# Mutations in a minibinder against a CsgD family regulator

The target is a CsgD family DNA-binding transcriptional regulator from Aureimonas jatrophae, or possibly one domain of it.

Target sequence: MQESQRRSEVELPTVEDMRTAWGMTPAESRLAVLMLKPMSLQDASRHLGISIETARTHLKALFAKTQTNRQAELVIRLLATARQ

Starting binder: SEEEQRRRDIAILEALLYDVRDIDSLLRNDAMEPEELEEDIKATMKLVKAAKREMPAYPGAAQKLYNDLERLLRRVRRKMRGEPEGEEEEEAQ

Modelled complex:
Amino acid sequence: MQESQRRSEVELPTVEDMRTAWGMTPAESRLAVLMLKPMSLQDASRHLGISIETARTHLKALFAKTQTNRQAELVIRLLATARQ
Amino acid sequence: SEEEQRRRDIAILEALLYDVRDIDSLLRNDAMEPEELEEDIKATMKLVKAAKREMPAYPGAAQKLYNDLERLLRRVRRKMRGEPEGEEEEEAQ
Repeated sequence: MQESQRRSEVELPTVEDMRTAWGMTPAESRLAVLMLKPMSLQDASRHLGISIETARTHLKALFAKTQTNRQAELVIRLLATARQ
Repeated sequence: SEEEQRRRDIAILEALLYDVRDIDSLLRNDAMEPEELEEDIKATMKLVKAAKREMPAYPGAAQKLYNDLERLLRRVRRKMRGEPEGEEEEEAQ
């Protein structure tokens, strides 16, 4: 029961923050938010109800929009978008 | 905020693991030009080094990823020179 005293930090970006900052589609934004969580791309695709191939297509679009080449670089850049 | 920091660190490590596995697959399947793959490996190694400095709670995971990337880098460079894959250590020159 220690959760209530530790929530003063920067929150993860919302879907709307992602769309505004990077011009993402709604589908791309939903994937991007999940990639900020400790889960694999396969897990994220299951959460979204899309195929792994569709998730990879969204990931490539995210790379283009954020000017990144790999998933780790994307995640780091998106975390820097978090509101403060 | 310790919990949030831990989740961010793990998300980055998961992404790095995905990238290492993707690079390995691309190399095994000859699905990307070796020169381009070399640059991807070097860029990923820089990210793993940064993760090792910034995530002292996960030094083993970061070190393993770096070691895997070093091995992949050697394999790509041998392929670019026309040498047998994964046998760099066998050449006692």

All structures and outcomes described here are model predictions, not experimental measurements.

## Arg8 to Phe and Leu16 to Tyr

In the starting binder, which serves as the reference, Arg8 and Leu16 of helix 1 rest against target Leu79 and Ala72, respectively. What happens when both become aromatic?

The candidate ranks far lower and cannot be placed reliably on the target. One or both rings may be too bulky, but their effects cannot be separated.

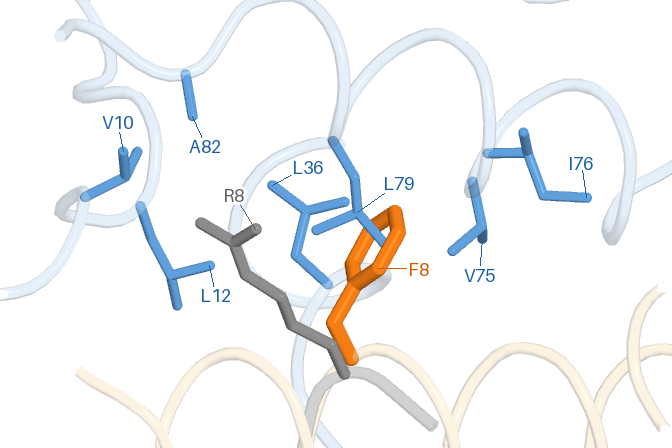
Arg8 to Phe, overlaid on the reference pose, with the old side chain gray, the new one orange and target residues, including Leu79, blue. Only one of the repeated predictions is pictured each time, with dashes for its possible hydrogen bonds; the text follows the consensus of the predictions, so the two can differ.

## Ile12 to Arg

Binder Ile12, on helix 1, lies against target Ile76 and Leu79. Can arginine take its place?

The mutation is predicted to be highly damaging, and no dependable binding arrangement emerges. The likely cost is burying a charge against two hydrophobic side chains.

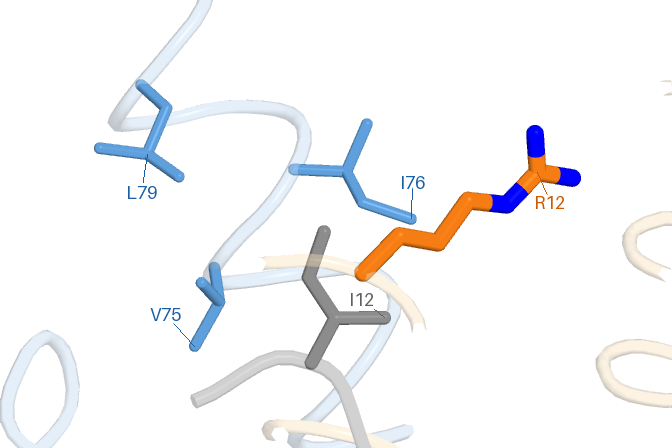
Ile12 to Arg, with target Val75, Ile76 and Leu79.

## Leu37 to Gln and Leu47 to Met

On binder helix 2, Leu37 grazes target Arg70, while Leu47 brushes target Ala72, Glu73 and Ile76. What do glutamine and methionine do here?

Together they are predicted to be neutral, and neither is kept. Gln37 has no lasting contact, while Met47 settles against target Arg70, Ala72 and Glu73. Binder Ile23 also reaches target Arg70, but binder Ala15 loses target Val75, so gains and losses may cancel.

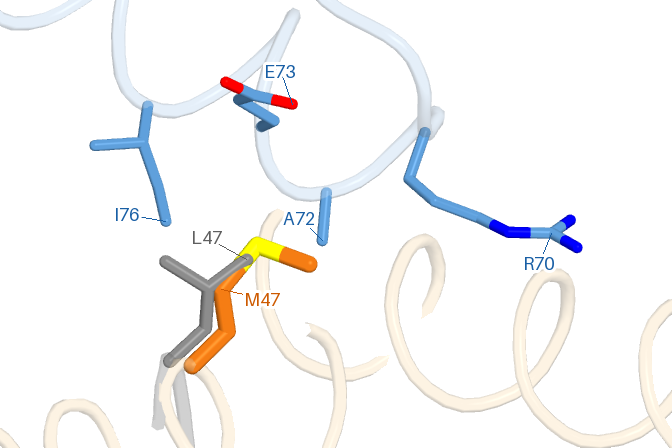
Leu47 to Met, with target Arg70, Ala72, Glu73 and Ile76.

## Tyr18 to Glu and Asp22 to Glu

On binder helix 1, Tyr18 contacts target Leu41, Leu59 and Gln71, and Asp22 forms a salt bridge with target Arg70. How does glutamate fare at both positions?

This candidate is expected to be a weaker binder. Glu18 retains only Gln71, and Glu22 trades the salt bridge for a faint contact with target Arg56. Binder Leu47 gains target Arg70, while binder Ala11 loses target Leu36. Either mutation could be responsible.

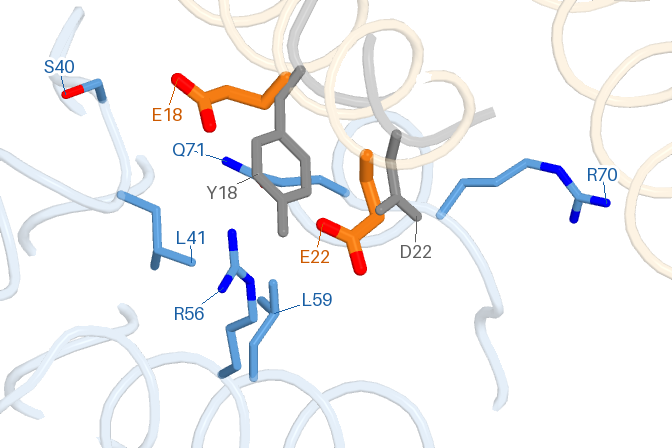
Tyr18 to Glu and Asp22 to Glu, with target Leu41, Arg56, Leu59, Arg70 and Gln71.

## Ala11 to Glu and Ile12 to Leu

Binder Ala11 sits against target Leu36, and its helix 1 neighbor Ile12 against target Ile76 and Leu79. What if they become glutamate and leucine?

The pair is predicted to diminish binding sharply, leaving the binder's placement uncertain. A carboxylate beside Leu36 is a plausible cause, though leucine's different branching could also matter.

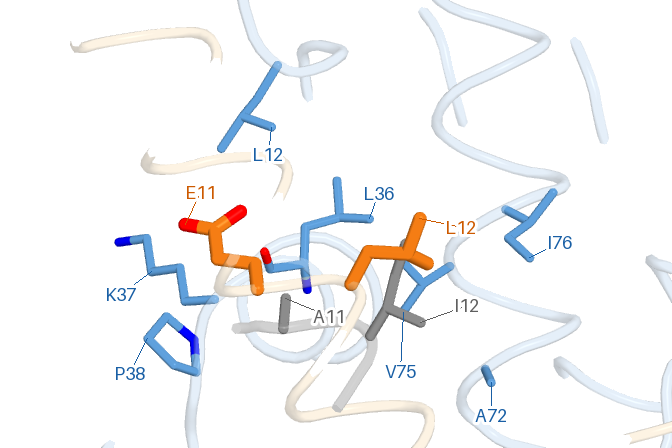
Ala11 to Glu and Ile12 to Leu, with target Leu36, Val75 and Ile76.

## Tyr18 to Glu

What if binder Tyr18, which meets target Leu41, Leu59 and Gln71, becomes glutamate while binder Asp22 stays?

Alone, the mutation ranks far lower, with no trustworthy pose. A negative charge probably sits poorly near the two leucines. The contacts do not explain why adding Asp22 to Glu softens the loss.

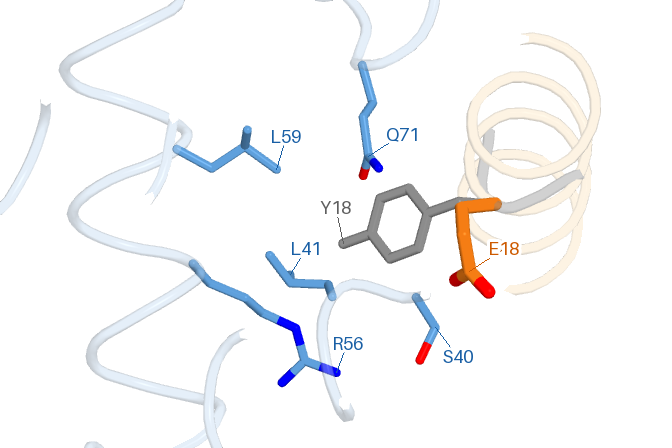
Tyr18 to Glu, overlaid on the reference pose, with target Leu41, Leu59 and Gln71.

## Leu47 to Phe

Binder Leu47 only skims target Ala72, Glu73 and Ile76. How does a larger, aromatic side chain do?

It is predicted to be deleterious. Phe47 makes fuller contact with Glu73 and Ile76, but binder Ala15 loses target Val75. The rigid ring may be harder to accommodate than flexible methionine.

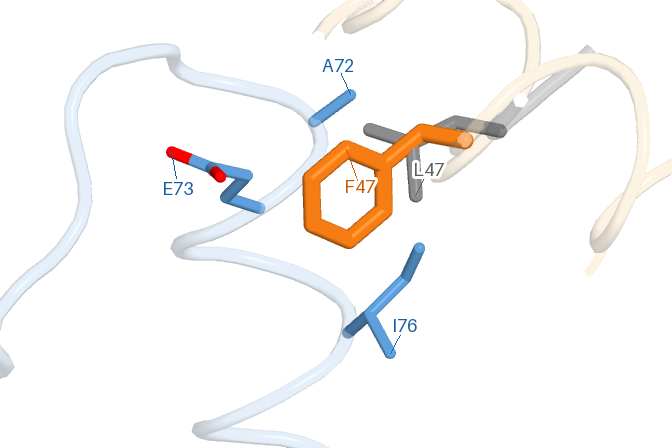
Leu47 to Phe, with target Ala72, Glu73 and Ile76.

## Tyr18 to Val and Asp40 to Tyr

Binder Tyr18 touches target Leu41, Leu59 and Gln71, while Asp40 on binder helix 2 forms a salt bridge with target Arg70. What follows from substituting valine and tyrosine?

A much weaker binder is expected, and its position on the target is unresolved. Tyr40 cannot supply the negative charge, and valine is short and less suited to helices, so either might contribute.

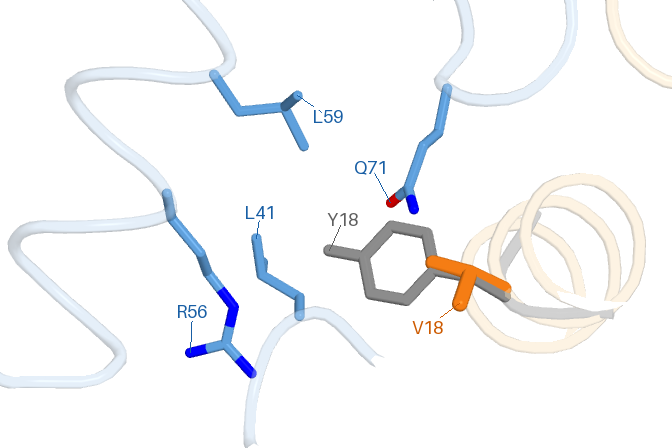
Tyr18 to Val, overlaid on the reference pose, with target Leu41, Leu59 and Gln71.

## Met32 to Gln

Met32, in a binder loop, makes glancing contact with target Arg70. Does a polar replacement matter?

The mutation is predicted to be tolerated, ranking about level, and the starting design remains the reference. Gln32 touches Arg70 just as lightly, suggesting a peripheral role.

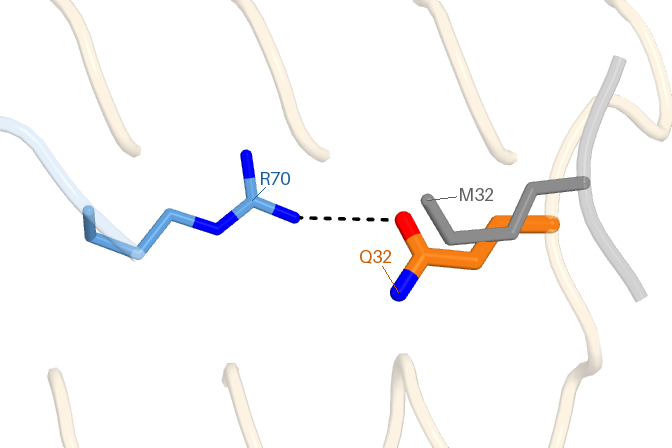
Met32 to Gln, with target Arg70.

## Tyr18 to Asn and Leu26 to His

On binder helix 1, Tyr18 leans on target Leu41, Leu59 and Gln71, and Leu26 just reaches target Arg70. How do asparagine and histidine compare?

The candidate ranks higher and becomes the reference, carrying both mutations forward. Asn18 hydrogen-bonds to Gln71, and His26 has no persistent target contact. As the binder shifts, its Leu47 meets target Arg70 and its Asp22 loses the salt bridge. A small, uncharged amide may suit Gln71 and let the helix reseat, although neither mutation is tested alone.

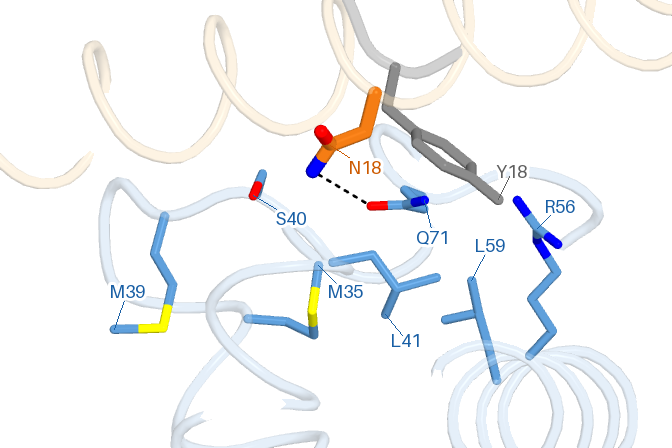
Tyr18 to Asn, with target Met39, Leu41, Leu59 and Gln71.

## Asp19 to Tyr

Binder Asp19, on helix 1, nestles against target Arg70 and Gln71 and hydrogen-bonds to the backbone of target Gln71 and Ala72. Can tyrosine stand in?

This change is predicted to be strongly deleterious, and the complex has no reliable geometry. A short carboxylate is well suited to accepting hydrogen bonds from backbone NH groups, an arrangement that a large ring probably cannot reproduce.

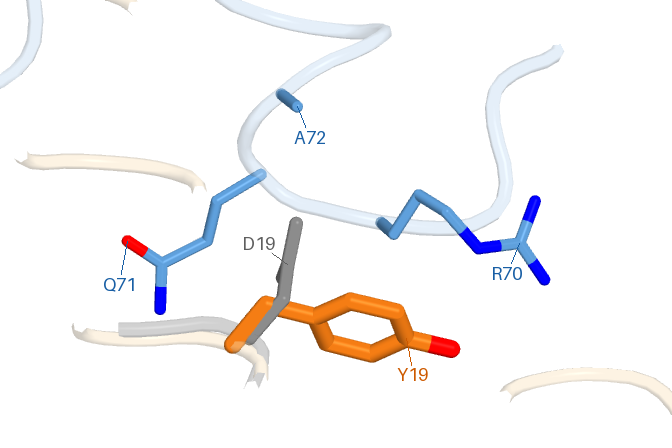
Asp19 to Tyr, overlaid on the reference pose, with target Arg70, Gln71 and Ala72.

## Asp40 to Glu

Binder Asp40 pairs with the positive charge of target Arg70. What does lengthening it by one carbon do?

The candidate ranks far below the reference. Glu40 still forms the salt bridge, so the contacts do not explain the drop. Keeping the charge is evidently not enough.

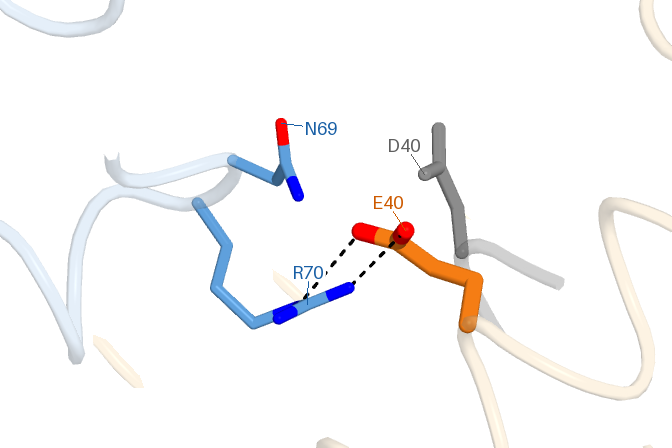
Asp40 to Glu, with target Asn69 and Arg70.

## Ala15 to Gly and Ala43 to Gly

Ala15 on binder helix 1 fits against target Gln71, Ala72 and Val75, while Ala43 on binder helix 2 grazes target Arg70. What if both lose their methyl groups?

Binding is predicted to diminish greatly. The binder adopts a different pose, in which neither glycine holds a target contact. Lost packing at position 15 or less stable helices could account for this.

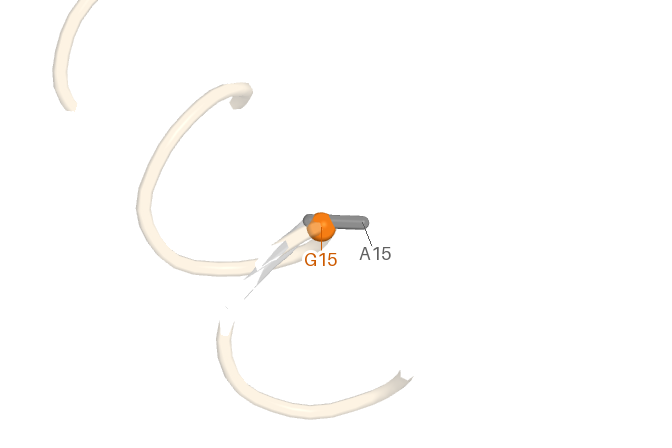
Ala15 to Gly, with the reference binder overlaid on the new pose and no target residue near enough to draw.

## Glu14 to Asn

In the reference, Glu14 on binder helix 1 lies against Pro38 and Met39 in a target loop. What does a shorter, neutral side chain bring?

It is predicted to boost binding greatly, and this candidate becomes the reference. Asn14 stays against Pro38 and hydrogen-bonds to the backbone of target Lys37 and Met39. Its amide can both donate and accept hydrogen bonds, which likely suits the loop's exposed backbone.

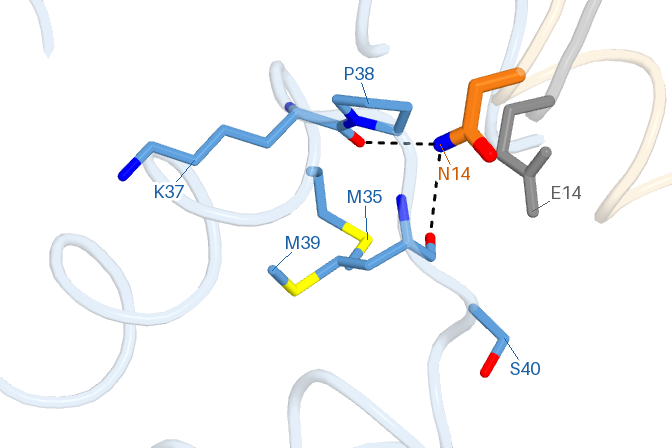
Glu14 to Asn, with target Lys37, Pro38 and Met39.

## Ile10 to Thr and Ala11 to Asn

On binder helix 1, Ile10 contacts target Pro38 and Ala11 contacts target Leu36. How do polar side chains fare here?

The pair is predicted to be severely damaging, and no convincing docked structure results. These nonpolar target residues probably prefer nonpolar partners. That also fits the Ala11 to Glu candidate, though neither isolates position 11.

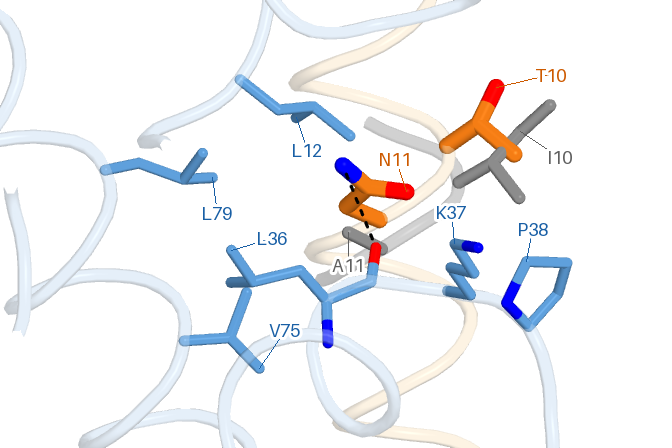
Ile10 to Thr and Ala11 to Asn, with target Leu36, Lys37 and Pro38.

## Asn14 to Asp

Binder Asn14 touches target Pro38 and hydrogen-bonds to the backbone of target Lys37 and Met39. Is the similarly shaped aspartate equivalent?

The candidate is expected to be a far weaker binder. Asp14 keeps Pro38 but loses the backbone hydrogen bonds, while binder Leu47 gains target Glu73. Like the earlier glutamate, aspartate is charged and has no side-chain donor, which suggests that the neutral amide is what matters.

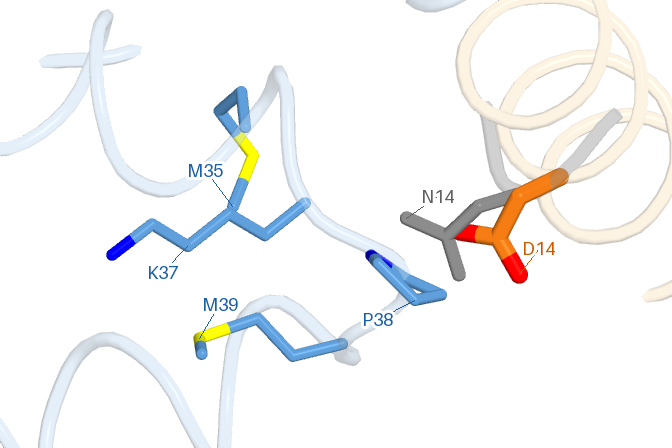
Asn14 to Asp, with target Lys37, Pro38 and Met39.

## Ala57 to Glu

Ala57 lies in a binder loop with no regular target contact. Does a negative charge there make a difference?

The mutation is predicted to be neutral and is not kept. Glu57 does not engage the target either, and presumably faces solvent.

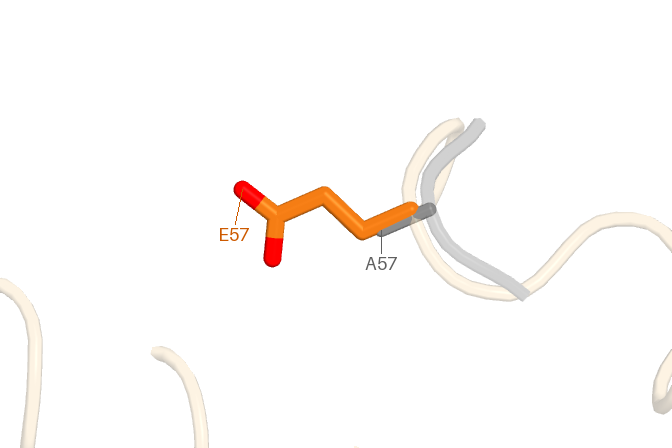
Ala57 to Glu, with no target residue near enough to draw.

## Leu47 to Gln

In the reference, binder Leu47 rests on target Arg70. What happens when it becomes glutamine?

This candidate ranks lower. Gln47 only brushes target Arg70, Ala72, Glu73 and Ile76. A polar amide probably fits the nonpolar stem of the arginine less well than leucine does.

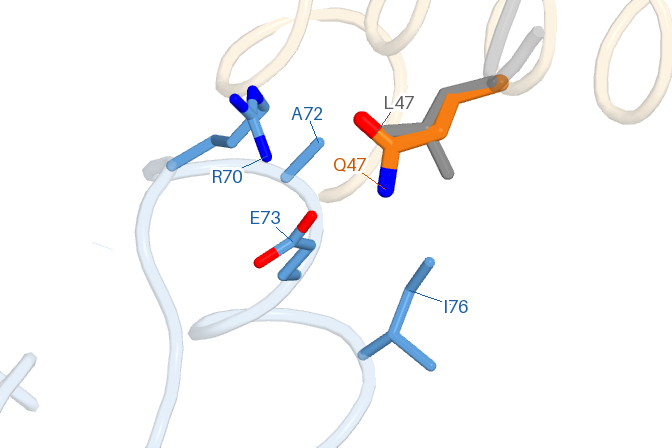
Leu47 to Gln, with target Arg70, Ala72, Glu73 and Ile76.

## Which design ranks highest?

The best design carries Glu14 to Asn, Tyr18 to Asn and Leu26 to His. It ranks far higher than the start, and its interface is predicted with confidence.

Final binder: SEEEQRRRDIAILNALLNDVRDIDSHLRNDAMEPEELEEDIKATMKLVKAAKREMPAYPGAAQKLYNDLERLLRRVRRKMRGEPEGEEEEEAQ

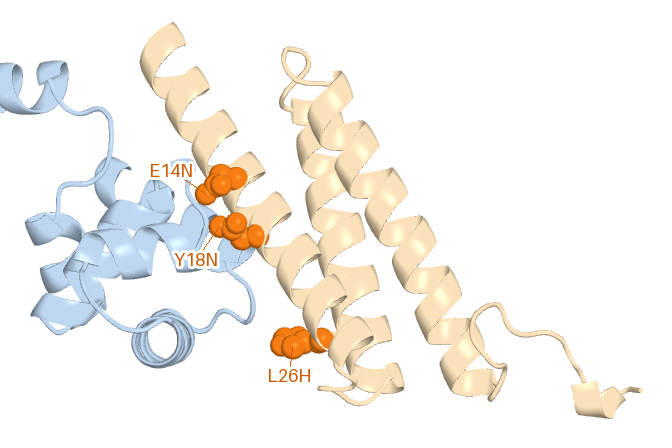
The whole final complex, with the target pale blue, the binder pale orange and side chains that differ from the start as orange spheres.

## What does this target want from a binder?

The predictions favor a helix that combines nonpolar packing with short polar side chains. Binder Ile10 and Ala11 meet target Pro38 and Leu36, while binder Ile12, Ala15 and Leu16 cover target Ala72, Val75, Ile76 and Leu79. Nearer the helix's start, binder Arg8 contacts target Leu79, and binder Arg7 forms a salt bridge with target Glu11, whose importance is untested.

The favored polar residues reach the target's backbone: binder Asn14 at Lys37 and Met39, and binder Asp19 at Gln71 and Ala72. Binder Asn18 hydrogen-bonds to target Gln71 and the Met39 backbone in the final model, though its benefit is seen only alongside binder His26. From helix 2, target Arg70 is best served by aspartate at binder position 40 and leucine, or perhaps methionine, at 47.

The predictions disfavor arginine at binder position 12, acids at 14 or 18, tyrosine at 19, glutamate at 40, and phenylalanine or glutamine at 47. With less certainty, because the mutations come in pairs, they also argue against aromatics at 8 and 16, polar residues at 10 and 11, and glycines at 15 and 43.